# Side-chain swaps in a minibinder against an archaeal cupin

How does a helical binder cover a surface where greasy side chains lie among hydroxyl groups and charges? That is the problem posed by this site, formed mostly by strands and loops, on a cupin from a Euryarchaeota archaeon. All structures and changes in binding here come from computation, not from experiment.

Target sequence: MLGSKPVKIIGAVDDTLEKYARSVIESGVPLNSAESTQWFNRAVCTILHREWPFQTELCTFPPGVDIPVHRHPNVATVEYLVTGSLDLIIDERPTTSRVPIQLLDRLAFRINLAEPHSVEIGNEGASFLSIQEWHDDKDLDHIGHNWEGTTYSSDQAERLHARAE

Starting minibinder, 87 residues: MTEEEFLELLGLGSEEAKEIVKESFEKIESKNADKEYIDDFLKKLESDLKEGEISPEEALEDLKFFVDNYIRVVEKLAKVKEEEEEQ

Here is the predicted structure of the unmutated complex.
Amino acid sequence: MLGSKPVKIIGAVDDTLEKYARSVIESGVPLNSAESTQWFNRAVCTILHREWPFQTELCTFPPGVDIPVHRHPNVATVEYLVTGSLDLIIDERPTTSRVPIQLLDRLAFRINLAEPHSVEIGNEGASFLSIQEWHDDKDLDHIGHNWEGTTYSSDQAERLHARAE
Amino acid sequence: MTEEEFLELLGLGSEEAKEIVKESFEKIESKNADKEYIDDFLKKLESDLKEGEISPEEALEDLKFFVDNYIRVVEKLAKVKEEEEEQ
């Protein structure tokens, strides 16, 4: 029987997504850097930072424009509300049942690889940061969420949405 | 797209609509907003109006919402940065 004691991991990287998310929030994010993408139904997503394997998008949804259930096998995220209100539902459970991440003055929520999630946008709309760590440059199950694309067209966003349903 | 071009596209004659458009474009210019970010939004709005996906009244509401929300986002993120630097 071999190796029953835990091996101390020296130099191991802590949760790199959480570390990146803290850097994004605590250092400030310039609203001036990257190509915008557009999601369906009058929503706008803008890439603020992009350096493999990390990406940060600012997503703005007007009232009444919900995000139906979908998943990303190749991307893990931290979702950080900036303004407005929303209800994030992960794996059919409200986020109040999950351990949050404290980022300065707000709580943020991690969505792990392939976890189904949906968003209900509040009556005043919402802007949130989707802070992403990419684990593969391609979404083999849901074509169109690929690193090589720098911009999603509205047609591509609709296809991603339809496939996740 | 200019303020005048957007007003023509909307076709709304009310003084309230004209004031909202004027204020929105003034805010865009005064914030030195990311040109690509704002241009993409305006292109989307123009396309949706021309294709009949939204009404002129909805486009006016979206313009106001987006611009006012953008300002709140910029102010919120700048405030967080200032607090961190003071610590």

Each design makes one swap in the binder and is compared with the baseline, the best design so far.

## D40K

Does D40K undermine what the baseline already does well against the target? Yes, predicted binding suffers badly.

The binder's D40, in helix 3, has no lasting contact with the target, yet the lysine variant cannot be placed reliably. Reversing the charge may disturb the local electrostatics, but the contacts offer no explanation. D40 stays.

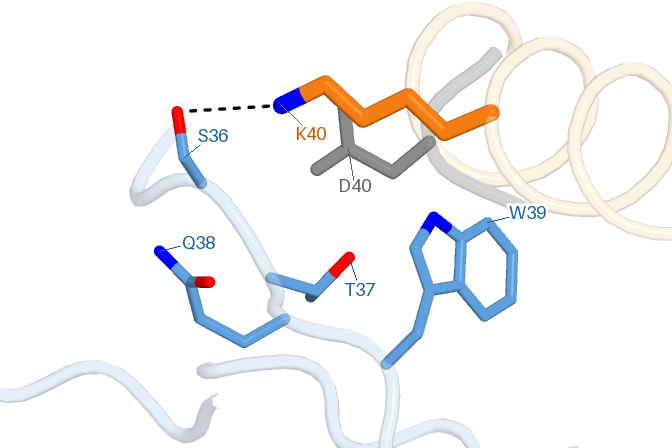
D40K near target S36, T37, Q38 and W39, with the old side chain gray, the new one orange and target residues blue. Each close-up shows one of several predicted models, with close polar atoms joined by dashes; a bond that most other predictions lack is treated as absent in the text.

## E84G

Is E84G a neutral change as far as binding goes? No, it is predicted to be beneficial.

In helix 4, the binder's E84 hydrogen-bonds to the backbone of target S27 but also lies against target E26, another negative charge. Glycine gives up both contacts and only grazes target L104. Relief from repulsion plausibly outweighs the lost bond. Binder V73 and L77 also gain contacts with target T83 and V82, respectively, although binder E83 now nears the like-charged target D105. E84G joins the baseline.

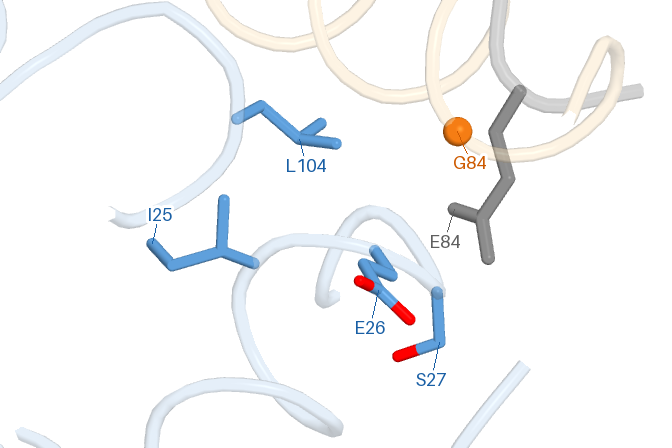
E84G with target I25, E26, S27 and L104.

## F65M

Does the F65M variant retain, exceed or fall short of the baseline's binding? It falls far short in the prediction.

From helix 4, the binder's F65 rests against target T60, F61, P62, P63 and G125. With methionine, no dependable complex emerges. A broad, rigid ring probably covers this proline-rich patch in a way that a flexible chain cannot. F65 stays.

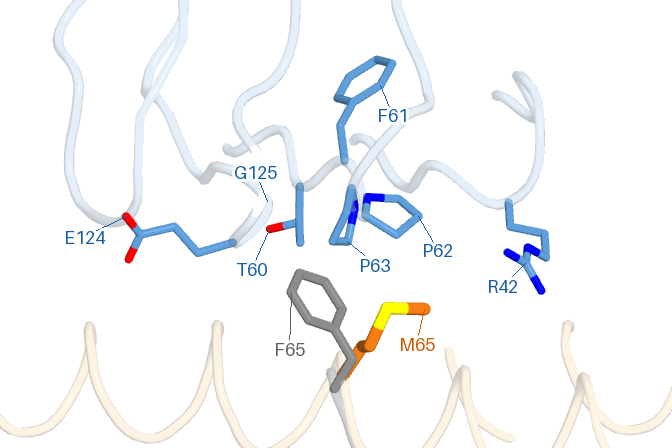
F65M, laid onto the baseline's pose, with target T60, F61, P62, P63 and G125.

## V73Q

Does V73Q undermine the baseline's hold on the target? Yes, the modelled loss is large.

The binder's V73, in helix 4, nestles against target L58, V82 and T83. Glutamine leaves the binding arrangement uncertain, likely because it pushes a longer, polar side chain into a largely nonpolar spot. Valine is kept.

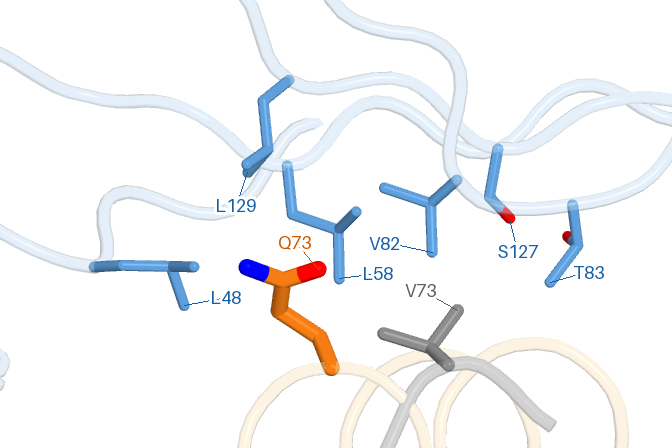
V73Q with target L58, V82, T83 and their neighbors.

## N69Q

Is N69Q neutral for binding? Yes, it is predicted to be roughly neutral.

The binder's N69, in helix 4, hydrogen-bonds to target T83 and S127. Glutamine keeps the S127 bond and trades the other for packing against target T60. Elsewhere, binder Y37 loses touch with target T46, and binder V73 with target T83. The longer amide seems an adequate substitute, but without a gain the baseline keeps N69.

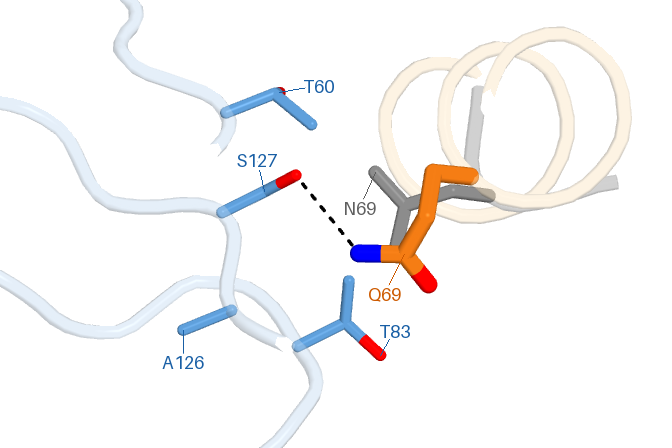
N69Q with target T60, T83, A126 and S127.

## V73N

Does the V73N design match, surpass or trail the baseline? Its computed binding trails far behind.

Where the binder's valine meets target L58, V82 and T83, asparagine yields no trustworthy placement. Since this shorter amide fares poorly just as glutamine does, length alone is an unlikely cause. The loss of a branched, nonpolar side chain fits both results. V73 remains.

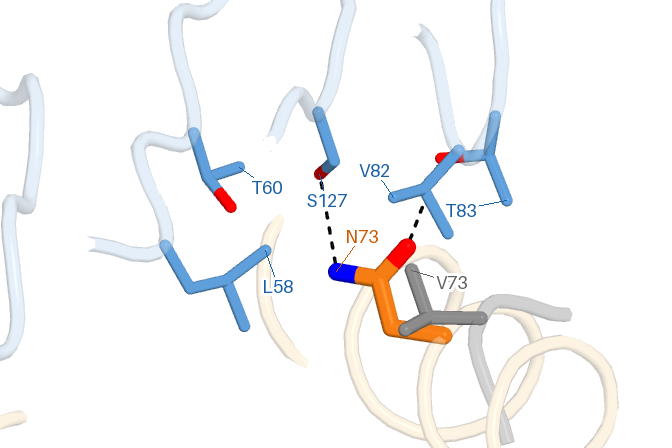
V73N with target L58, T60, V82, T83 and S127.

## D34E

Does D34E undercut what the baseline achieves? Yes, it sharply lowers predicted binding.

The binder's D34 sits in a loop against target L31 and N32. Glutamate preserves the charge and adds only a methylene group, yet the complex can no longer be modelled with confidence. This suggests that the loop, or its fit to the target, depends on aspartate's short reach. D34 stays.

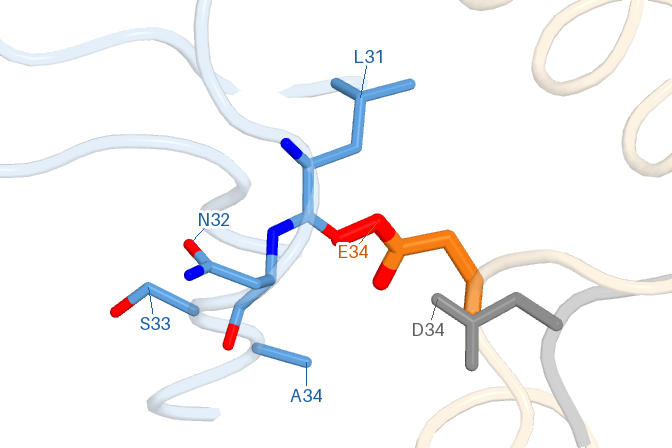
D34E with target L31, N32, S33 and A34.

## Y37H

Is Y37H a neutral swap? No, it is predicted to be highly detrimental.

In helix 3, the binder's Y37 leans on target T46. The histidine design finds no convincing position on the target, perhaps because its smaller, more polar ring cannot fill the same space. Tyrosine is kept.

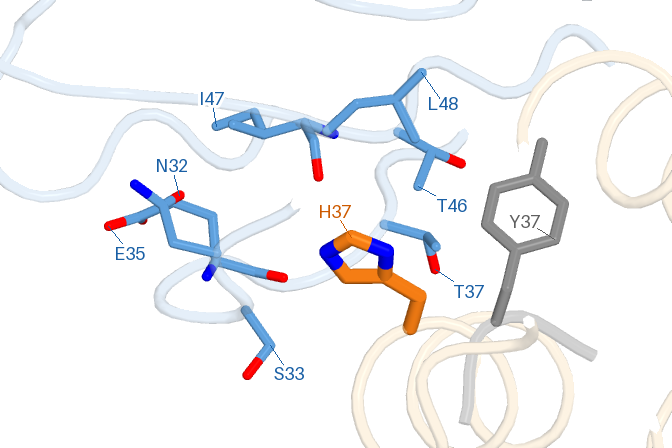
Y37H with target N32, T37, T46 and L48.

## E58I

Does the E58I variant retain, exceed or fall short of the baseline's binding? It is predicted to exceed it.

The binder's E58, in helix 4, only brushes target R42 despite their opposite charges. Isoleucine packs against that arginine, and binder K44 gains a hydrogen bond to the backbone of target N41. Arginine has a hydrocarbon stem as well as a charged tip, so a nonpolar neighbor may serve better than a poorly placed acid. E58I is carried forward alongside E84G.

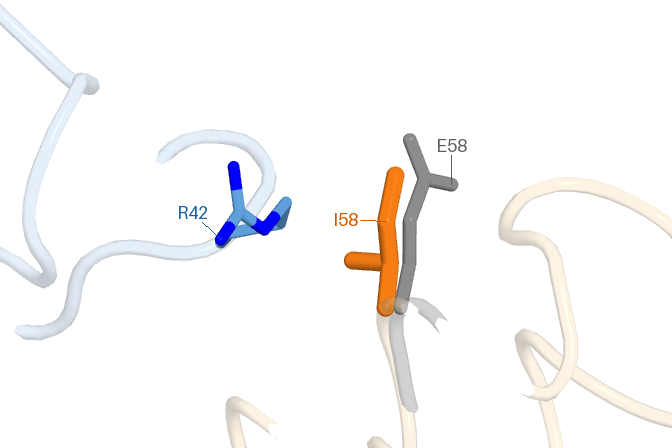
E58I beside target R42, with the old binder laid onto the new pose.

## R72Q

Does R72Q undermine this new baseline? Yes, it weakens predicted binding.

The binder's R72, in helix 4, makes glancing contact with target T83 and E124, while glutamine skims only T83. Binder K76 also loses its salt bridge to target D105, and binder V80 its packing on target I25. Arginine's charge may help position the helix near the acidic E124, although such light contacts make this tentative. R72 stays.

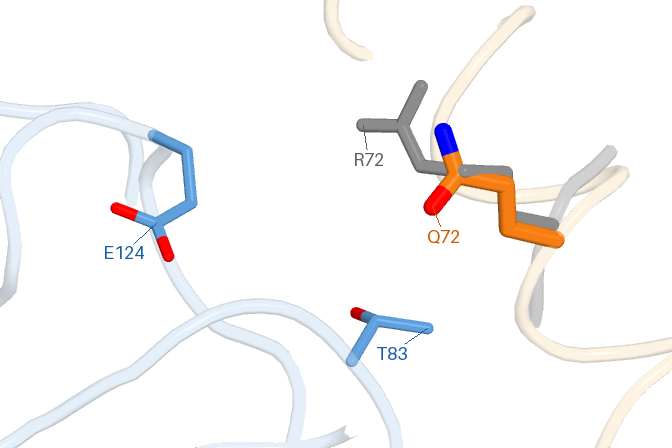
R72Q with target T83 and E124.

## F66V

Is F66V neutral as far as binding goes? No, the computed effect is strongly detrimental.

From helix 4, the binder's F66 reaches target W39, V44 and T60, whereas valine holds no consistent contact. Binder K44, I54 and V73 also lose their respective contacts with target N41, R42 and T83. Valine is hydrophobic but apparently too short to span the gap. F66 remains.

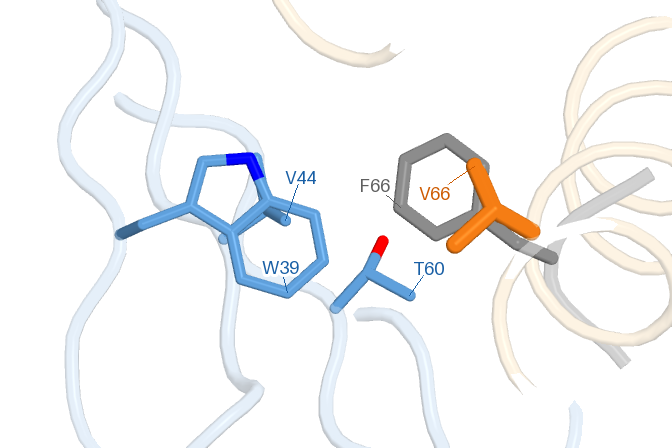
F66V with target W39, V44 and T60.

## V73Q on the E58I baseline

With E58I in place, does V73Q match, surpass or trail the baseline? It trails by a wide margin in predicted binding.

The binder's V73 still sits against target L58, V82 and T83, and glutamine again leaves no credible bound arrangement. Better packing at binder position 58 does not seem to offset a polar group here. Valine is kept.

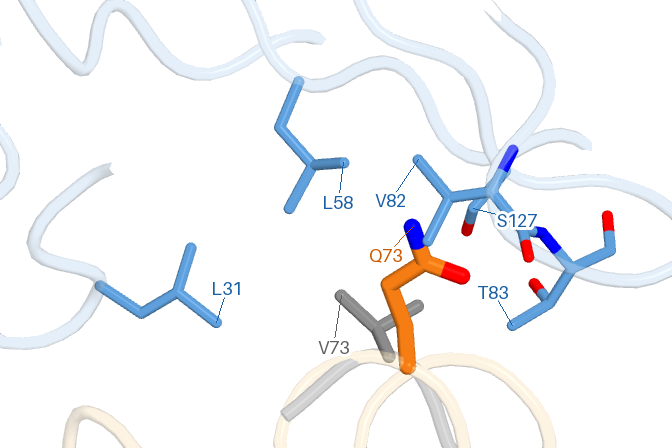
V73Q, laid onto the baseline's pose, with target L31, L58, V82, T83 and S127.

## K43Y

Does K43Y undermine what the baseline does well? No, its predicted binding keeps pace.

Neither lysine nor tyrosine at this position in the binder's helix 3 engages the target persistently, which probably explains why so large a chemical change matters so little. The baseline keeps K43.

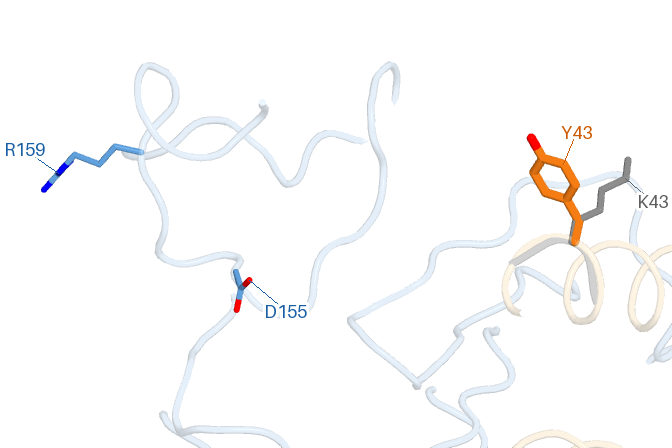
K43Y with target D155 and R159.

## L77W

Is L77W a neutral change? No, it is expected to harm binding greatly.

The binder's L77, in helix 4, lies against target L31 and V82. Tryptophan leaves L31, touches target G28, V29, V82 and L129, and hydrogen-bonds to the backbone of G28 and V29. However, binder I54 and V73 lose their packing on target R42 and L58, respectively, and binder N69 loses its bond to target T83. The bulky ring seems to win local contacts at the expense of the wider fit. L77 stays.

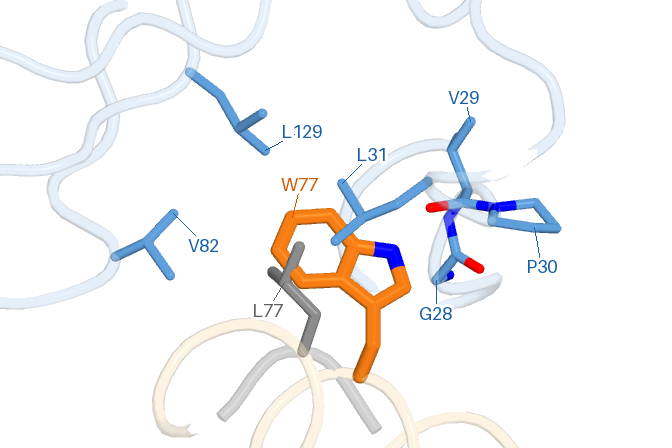
L77W with target G28, V29, L31, V82 and L129.

## N69H

Does the N69H variant retain, exceed or fall short of the baseline's binding? It is predicted to fall far short.

Histidine keeps the hydrogen bond to target S127 and presses against target T83, A126 and S127, but no longer bonds to T83. The binder shifts, its I54 leaving target R42 and its K76 leaving target V82 and D105. Glutamine also gives up the T83 bond, at no evident cost, so the rigid ring is the likelier cause. N69 remains.

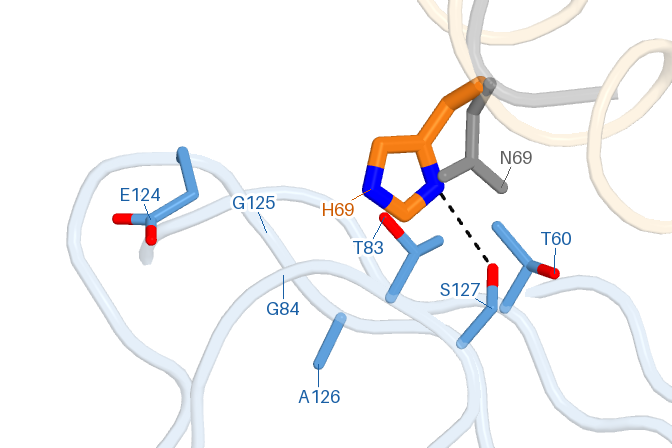
N69H with target T60, T83, A126 and S127.

## What this target wants from a binder

The best design carries E58I and E84G, and its predicted binding is far better than that of the start.

Final sequence: MTEEEFLELLGLGSEEAKEIVKESFEKIESKNADKEYIDDFLKKLESDLKEGEISPEIALEDLKFFVDNYIRVVEKLAKVKEEGEEQ

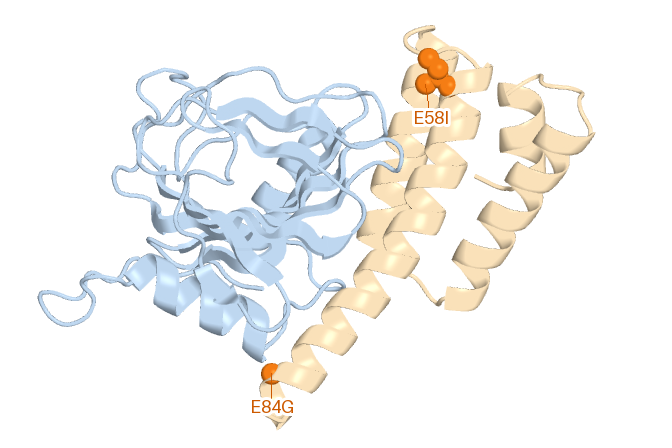
The final complex, with the target pale blue, the binder pale orange and the E58I and E84G swaps as orange spheres.

The predictions favor an interface carried mainly by the binder's helix 4. They call for aromatic rings at positions 65 and 66, facing the target patches around P62 and W39. Near target V82, they prefer valine to an amide at binder position 73, and leucine to tryptophan at 77. At binder position 69, either asparagine or glutamine suits target S127.

Around this core, the favored design meets target R42 with nonpolar I54 and I58 and a salt bridge from D62, and pairs its K76 with target D105. It also keeps its own D34, Y37, D40 and R72, for reasons that are less clear, while position 43 tolerates lysine or tyrosine.

The predictions argue against placing an acid beside target E26, making the core smaller or more polar, and adding rings whose new contacts displace existing ones.